The target is a proteinase inhibitor I42 chagasin domain-containing protein from Chitinophagaceae.

Target sequence: MQEYQLSESDNGKKLQLKMDDHIVIKLPSSPGTGYNWEVQPNNHFMVSHQYTTQSDAGVGAGGMDVFELNPQTQVQNGSIRFIYRRAWEDASKAGKTFSISYQIQ

Starting nanobody (VHH), numbered sequentially along the chain: QLQLVESGGGLVQPGGSLRLSCEASGFTFSLAITGWYRQAPGKQRELVAFINSYGRTHYADSVKGRFTISRDNAKNTVYLQMNSLRPEDTAIYYCAADILEDGEVKHYWGKGTPVTVSS

Folding the sequences together gives this model.
């Protein structure tokens, strides 16, 4: 079993996964802006989330949305997409996007 | 079919509290951004609060510190706890849901529950 640690720079990455692998995706977000990361519906993973604040007072104020993905089924070709947008805004006005593609065996 | 059903509205004195509930059916509630709008007579509908699928909240400035949104995905229900109510909170409160389906953003609205804050 392997744990993949992904950040924004991994956008578009392709992974070869096993059923007992884990994926951790850390995406920057700013509290109080009204923007949220949304995961598009995907039944290939069990998805959990937490938000971690940065405690240093330096540049880069804000925090990280941390998503954990646990494979649920075998998939020959799949993708999962995250969209950073405000509620009630059109998805085409998303501030950022993140996606990965994969196989799960 | 897709439904949002609000309850818990009513008449309350200033300084009082109410808890609104909204039960969802017919869509994947656990993936939705859900929340509350309100509309007073003669005014535009305005945002009150939202909570996303993993619990992050957003509040209108006018209700911060007084209102708390929460969700229970096992019951497909979103709640709005309204404390320290004021006459200007009088409105019809609408439950709302916003979900990304088939590459499109879908918006769903309840029929509303009236809240009156009056002495």
């Amino acid at each position: 079993m392997q744990e993949y640690q992904l950040s924004e720079s991994d956008n578009g990455k392709k992974l070869q996964l096993k059923m007992d692998d884990h994926i951790v995706i850390k995406l920057p977000s700013s509290p109080g802006t009204g923007y949220n990361w949304e995961v598009q519906p995907n039944n290939h993973f069990m998805v959990s989330h937490q938000y971690t604040t940065q405690s240093d007072a330096g540049v880069g104020a804000g925090g990280m949305d941390v998503f954990e993905l646990n494979p649920q089924t075998q998939v020959q070709n799949g993708s999962i997409r995250f969209i950073y947008r405000r509620a009630w805004e059109d998805a085409s006005k998303a501030g950022k996007t993140f996606s990965i593609s994969y196989q799960i065996q | 079919q897709l439904q949002l059903v609000e309850s818990g509205g009513g008449l309350v004195q200033p300084g009082g509290s109410l808890r609104l509930s909204c039960e969802a059916s017919g869509f994947t509630f656990s993936l939705a951004i859900t929340g509350w709008y309100r509309q007073a007579p003669g005014k535009q509908r305005e945002l009150v609060a939202f909570i996303n699928s993993y619990g992050r909240t957003h509040y209108a400035d006018s209700v911060k510190g007084r209102f708390t949104i929460s969700r229970d995905n096992a019951k497909n229900t979103v709640y709005l706890q309204m404390n320290s109510l004021r006459p200007e909170d009088t409105a019809i409160y609408y439950c709302a849901a916003d979900i990304l389906e088939d590459g499109e953003v879908k918006h769903y609205w309840g029929k509303g529950t009236p809240v009156t804050v009056s002495s």

All structures and binding effects here are computed estimates that would need confirming by experiment.

## Variant 1: I33→K

The starting binder, our first baseline, cannot be placed reliably on the target, so its contacts are unknown. What does I33→K, in CDR1, do to predicted affinity?

Result: It reduces it. Replacing a hydrophobic side chain with a charged one leaves the placement uncertain, so no contact explains the loss.

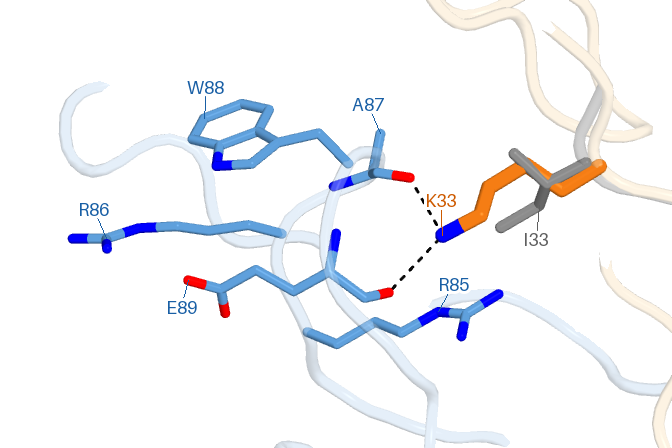
I33→K near target R85, A87 and W88 (blue), with the old side chain gray, the new one orange, and the old binder overlaid on the new pose. These views use one predicted model apiece and draw its polar contacts as dashes; the text counts only contacts that most of the models share.

## Variant 2: D98→V

The binder's D98, in CDR3, has no assignable partners. Does D98→V, which removes a negative charge, help or harm binding?

Result: It is predicted to harm it, and D98 stays. The acid may be useful, but without a dependable complex that is only a guess.

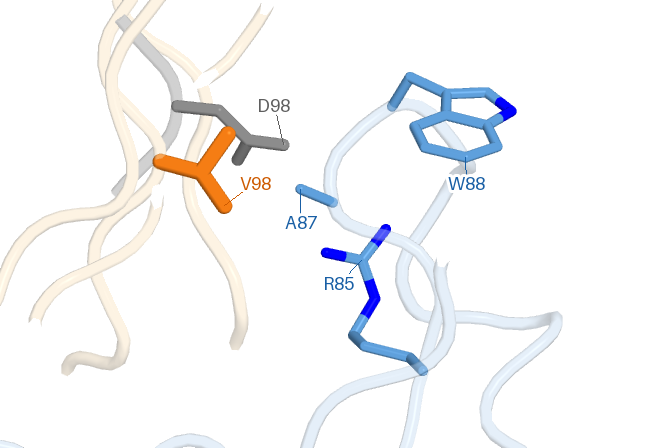
D98→V beside target R85, A87 and W88.

## Variant 3: Y54→I

Y54 is a bulky aromatic in CDR2, its contacts also unknown. Does the Y54→I variant bind more or less tightly than the baseline?

Result: About equally, by prediction, so the change is not kept. Exchanging the ring for a branched side chain does not settle how the binder sits.

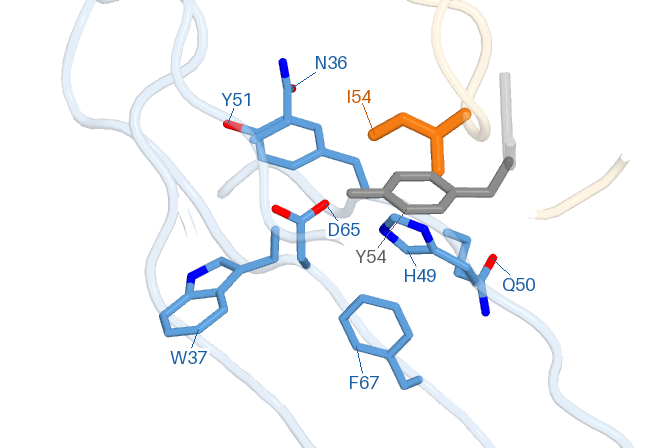
Y54→I near target H49, Q50 and Y51.

## Variant 4: V105→E

What V105 of CDR3 touches is unresolved in this baseline. Would V105→E make the binder better?

Result: Probably not; it looks worse in the prediction, and valine stays. This position may prefer a nonpolar residue, though the structure is too uncertain to show why.

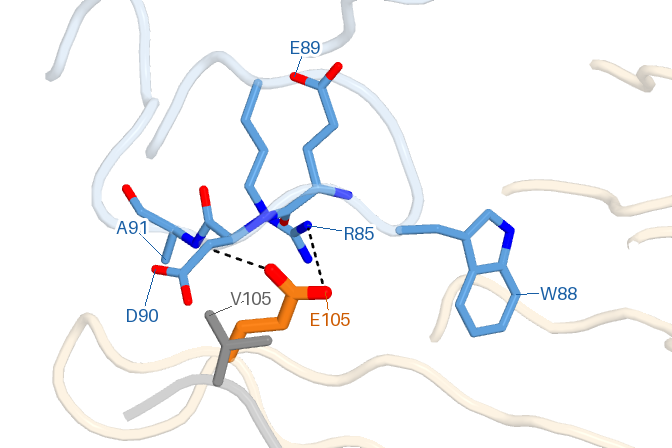
V105→E near target R85, E89, D90 and A91.

## Variant 5: L100→Q

L100, also in CDR3, likewise has no known partners. How does the more polar L100→Q affect affinity?

Result: Computed affinity decreases, so leucine remains. Lost hydrophobic surface is a plausible cause, with no trustworthy contacts to confirm it.

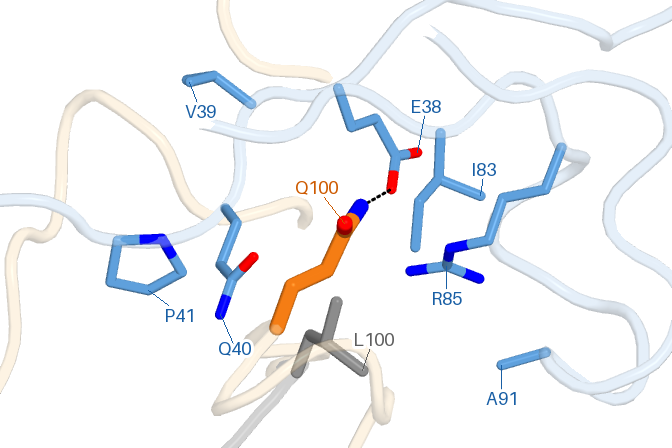
L100→Q among target E38, V39, Q40, I83 and R85.

## Variant 6: Y54→A

Back in CDR2, the partners of Y54 are still undefined. What does Y54→A, which leaves only a methyl group, do to affinity?

Result: It raises predicted affinity greatly, and this variant becomes the baseline. The binder now takes a well-defined position, with A54 against target H49, Q50 and Y51. Since isoleucine brings no such gain, small size probably lets CDR2 approach this strand.

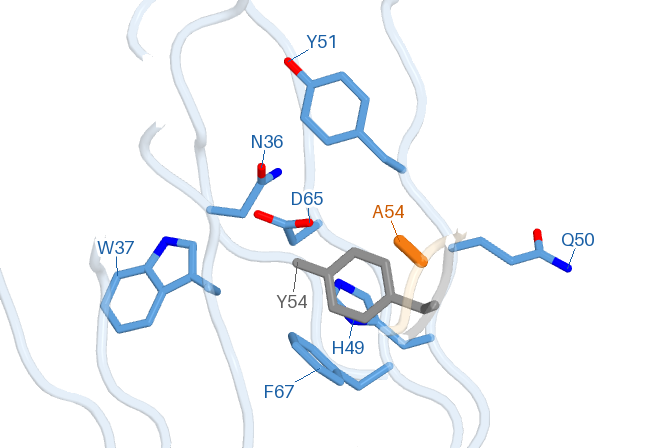
Y54→A beside target H49, Q50 and Y51.

## Variant 7: D98→M

In the new baseline, the binder's D98 lightly brushes target R85, A87 and W88. Does D98→M help or harm?

Result: It harms modelled binding and is dropped. M98 rests against target A87 but offers no negative charge to R85, a shortcoming that could also explain the valine result.

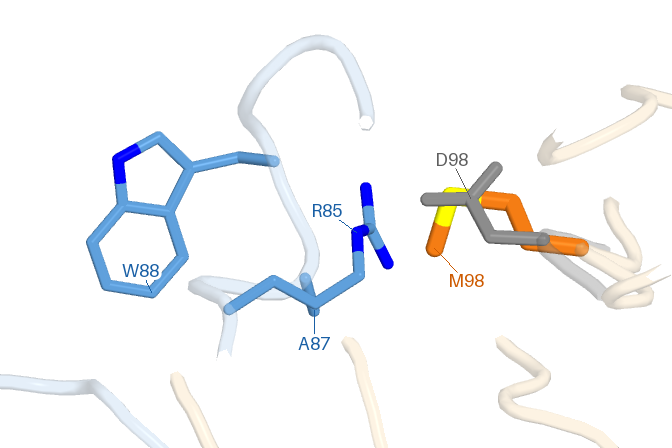
D98→M with target R85, A87 and W88.

## Variant 8: R56→K

R56 of CDR2 hydrogen-bonds to target N36 and lies against N36 and Y51. With the charge preserved, does the R56→K variant bind more or less tightly?

Result: Far less tightly, by prediction, and R56 stays. The binder loses its reliable placement. Positive charge alone seems insufficient: arginine's flat guanidinium group offers packing and hydrogen-bond geometry that lysine cannot copy.

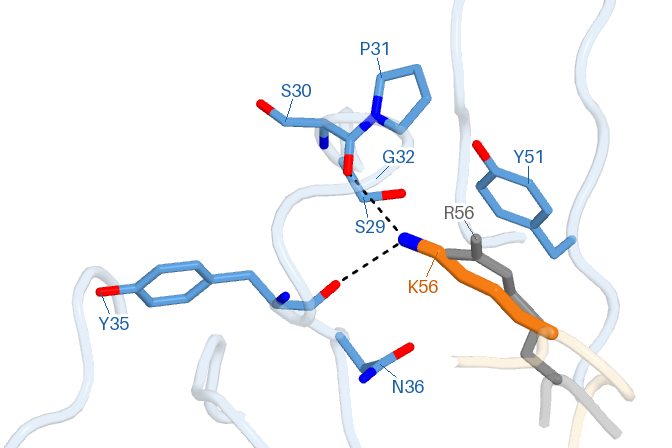
R56→K near target S29, N36 and Y51.

## Variant 9: L31→Y

L31 of CDR1 sits against target V39, P41 and V47. Would L31→Y improve the binder?

Result: Probably not; it looks far worse in the prediction and is discarded. No dependable complex forms. This small hydrophobic patch likely suits leucine better than a longer, rigid ring with a polar tip.

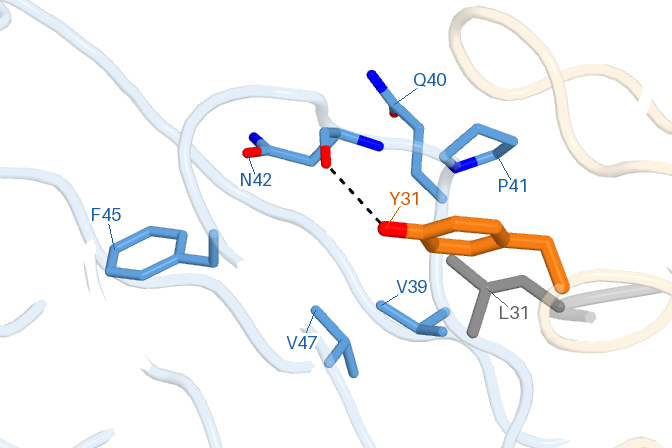
L31→Y near target V39, P41 and V47.

## Variant 10: A54→F

The binder's A54 lies along target H49, Q50 and Y51. What is the effect of A54→F on affinity?

Result: Predicted affinity falls sharply, and alanine stays. The placement becomes uncertain, as it is with tyrosine or isoleucine here, which suggests there is room for only a small side chain.

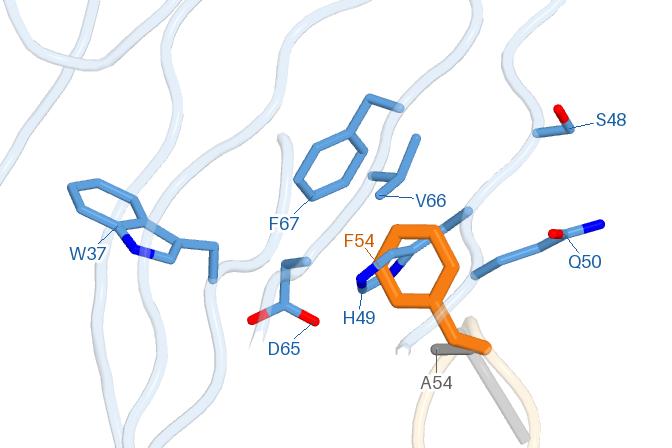
A54→F overlaid on the earlier design's pose, near target H49, Q50 and F67.

## Variant 11: H107→I

H107, in CDR3, makes no consistent contact with the target. What does H107→I do to affinity?

Result: It raises the computed affinity, and the change joins the baseline. I107 meets target W88 and binder L100 gains contact with target R85, although binder N52 loses its hydrogen bond to target N36. Covering the tryptophan ring with a nonpolar side chain probably helps outweigh that loss.

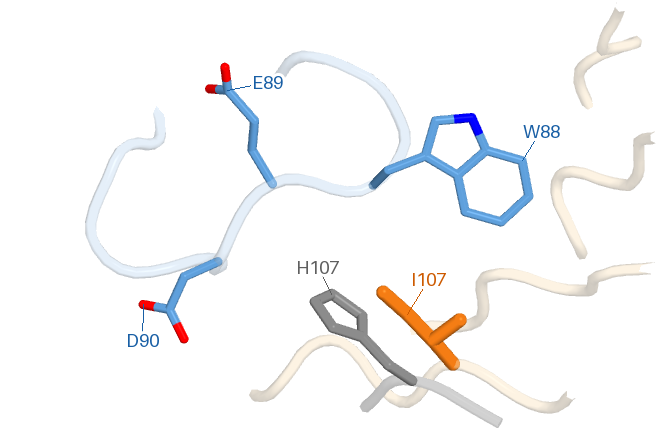
H107→I beside target W88, E89 and D90.

## Variant 12: T34→M

T34, in CDR1, also lacks a regular partner on the target. Does T34→M help or harm binding?

Result: It is predicted to help, so the baseline now carries M34 with A54 and I107. M34 only grazes target W88, while binder I99 loses contact with target P41. These contacts do not readily explain the gain.

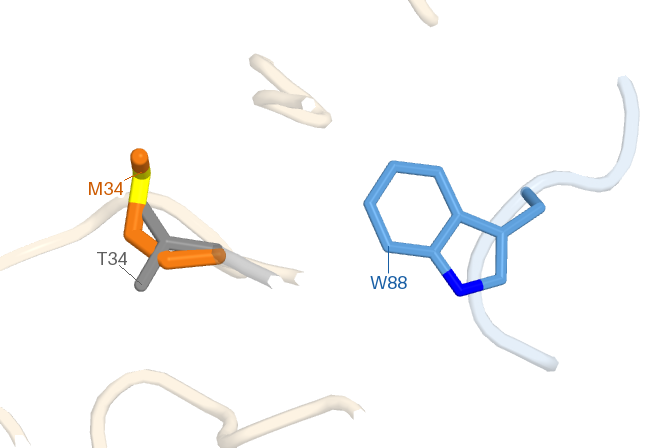
T34→M with target W88.

## Variant 13: G35→M

The neighbouring G35 of CDR1 has only glancing contact with target W88. Does the G35→M variant bind more or less tightly than the baseline?

Result: Much less tightly in the model, so glycine stays. M35 just reaches target A87. Binder L47 gains contact with target W88, and binder R56 bonds to target S29 and D65. However, binder Y37 leaves W88, and binder N52 and S53 lose their hydrogen bonds to target E38. The added bulk seems to disturb contacts that matter more than those gained.

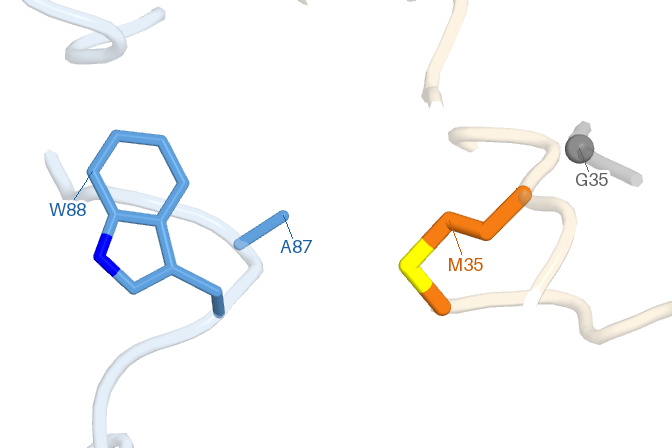
G35→M near target A87 and W88.

## Variant 14: D98→E

The binder's D98 now forms a salt bridge with target R85, and both touches W88 and hydrogen-bonds to its backbone. Would D98→E make a better binder?

Result: Probably not; predicted binding is worse, and aspartate stays. E98 keeps those interactions but brings its charge close to target E38. Despite some new contacts elsewhere, binder N52, S53 and L100 lose interactions with E38. The extra methylene probably carries the acid into repulsion.

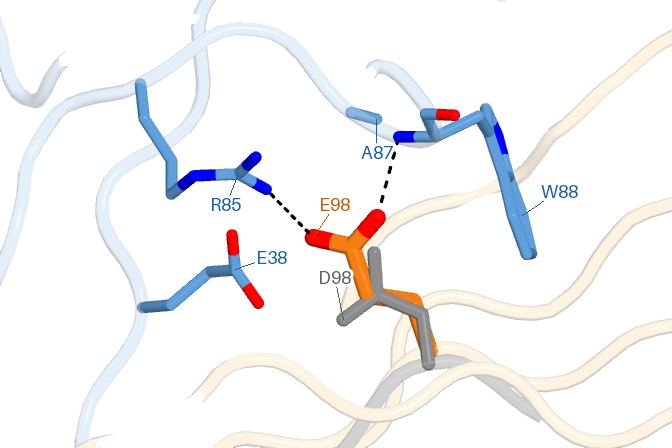
D98→E among target E38, R85, A87 and W88.

## Variant 15: N52→R

N52 of CDR2 donates a hydrogen bond to target E38. How does N52→R affect affinity?

Result: Modelled affinity decreases, and the change is set aside. R52 forms a salt bridge with target E38 and hydrogen-bonds to N36 and the G34 backbone, yet binder S53 stops packing against target H49. Burying and ordering a long charged side chain may cost more than the new bonds repay.

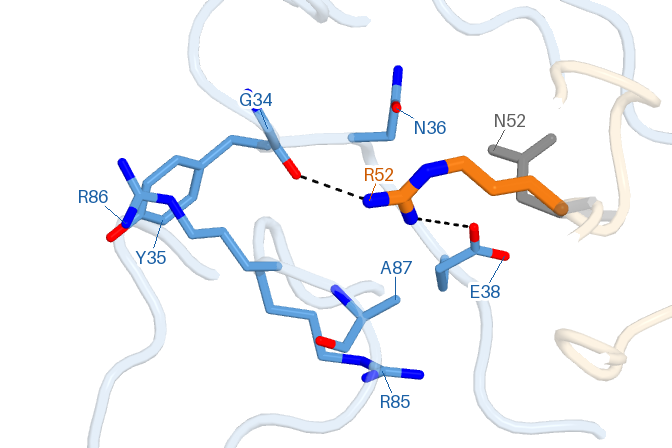
N52→R near target G34, N36 and E38.

## Variant 16: I33→R

In this baseline, I33 of CDR1 nestles against target E38, A87 and W88. What does I33→R do to affinity?

Result: It greatly reduces predicted affinity, so isoleucine stays. R33 pairs with target E38 and hydrogen-bonds to N36, but approaches the positive R85. Binder N52 and S53 lose their bonds to E38, which now lies near the binder's acidic D98. A charge here likely upsets the surrounding polar network, consistent with the lysine result.

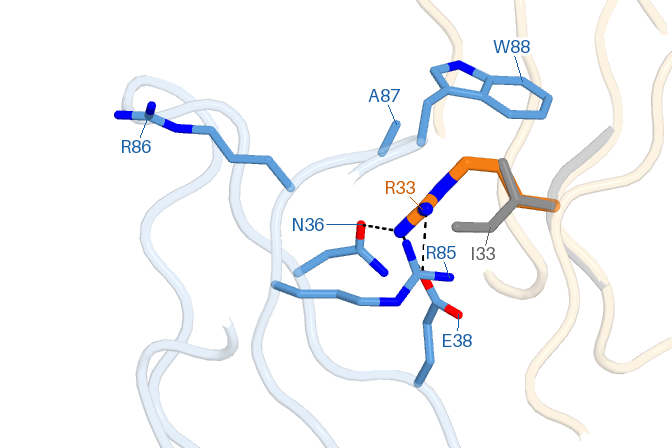
I33→R among target N36, E38, R85 and A87.

## Variant 17: L31→Y

With M34 and I107 in the binder, its L31 still contacts target V39, P41 and V47. Does L31→Y help or harm in this setting?

Result: It severely harms predicted binding and is rejected again. The binder shifts, and Y31 finds no lasting partner. Binder T28, S53 and L100 lose their packing with target P41, H49 and V39, respectively. Gains elsewhere apparently cannot rescue a poor fit at this patch.

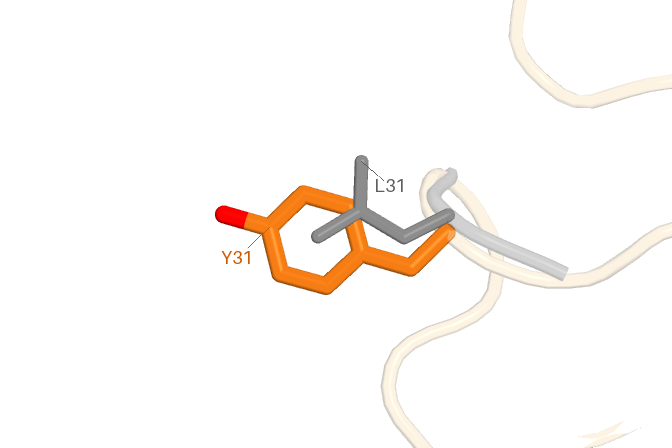
L31→Y with the old binder overlaid on the new pose and no target residue close enough to draw.

## Variant 18: I33→H

The binder's I33 touches target E38, A87 and W88. Does the I33→H variant, with its mostly neutral ring, bind more or less tightly?

Result: Far less tightly, as computed, and the baseline stands. The complex can no longer be modelled with confidence. With lysine, arginine and histidine all losing, this position appears to need nonpolar packing, and avoiding a full charge is not enough.

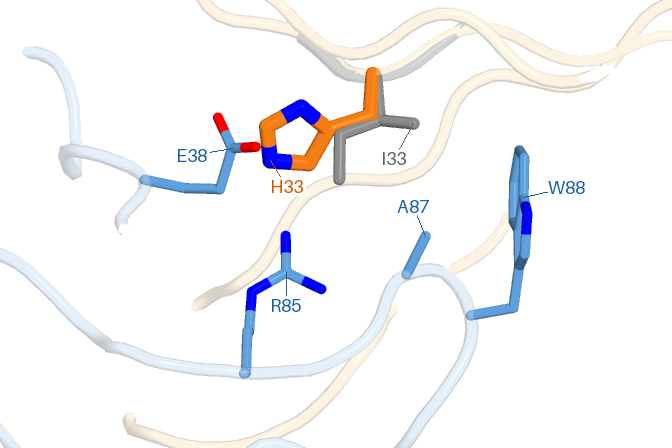
I33→H overlaid on the earlier design's pose, near target E38, R85, A87 and W88.

## Variant 19: S53→Q

S53 of CDR2 hydrogen-bonds to target E38 and H49 and rests against H49. Would S53→Q make the binder better?

Result: Probably not; the prediction is far worse, and serine stays. Q53 hydrogen-bonds to target N36 and E38 but no longer to H49. Binder T28, L31 and I33 lose contact with target P41, V47 and E38, respectively, suggesting that the longer side chain pushes CDR1 out of place.

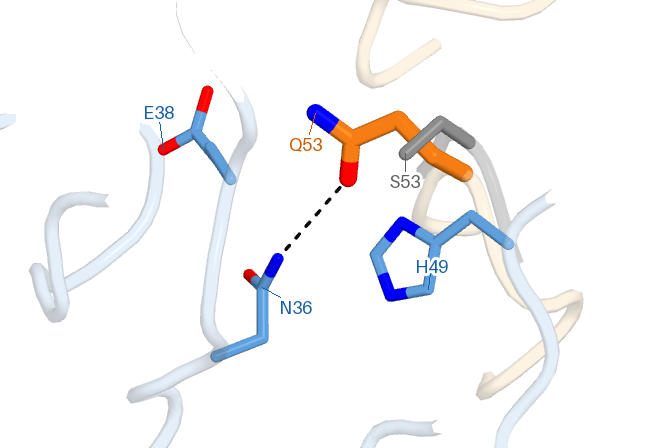
S53→Q beside target N36, E38 and H49.

## The best design

Variant 12, carrying T34→M, Y54→A and H107→I, is the best overall. It has a confidently modelled interface and is predicted to bind far better than the start.

Final sequence: QLQLVESGGGLVQPGGSLRLSCEASGFTFSLAIMGWYRQAPGKQRELVAFINSAGRTHYADSVKGRFTISRDNAKNTVYLQMNSLRPEDTAIYYCAADILEDGEVKIYWGKGTPVTVSS

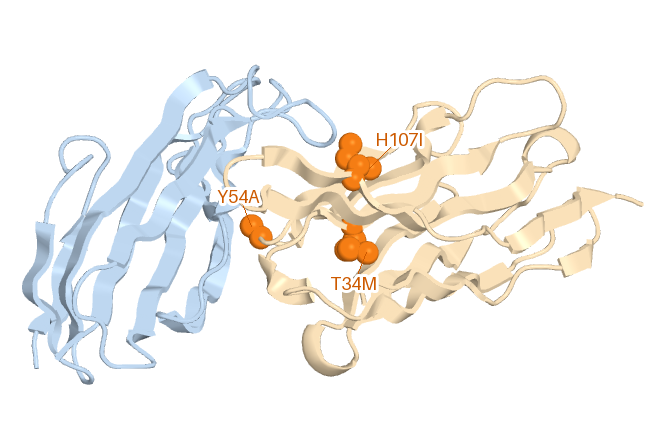
The whole final complex, with the target pale blue, the binder pale orange and the side chains that differ from the start as orange spheres.

## What this target wants

The predictions favor nonpolar cover around target W88, supplied by binder I33, Y37, F50, A96 and I107. They also favor aliphatic side chains at binder L31, against target V39, P41 and V47, and, on less direct evidence, at binder L100 and V105, which both touch target R85. Methionine is preferred to threonine at binder position 34, for reasons the contacts leave unclear.

Among polar contacts, reach appears to matter as much as charge. The short binder residues N52 and S53 hydrogen-bond to target E38, while binder D98 pairs with target R85 without crowding E38. Binder position 56 does much better with arginine than lysine against target N36 and Y51.

The predictions favor keeping binder positions 35 and 54 small, especially the alanine facing target H49 to Y51. They argue against tyrosine at binder position 31, basic or polar residues at 33, and longer side chains at 52, 53 and 98, even when these add contacts of their own.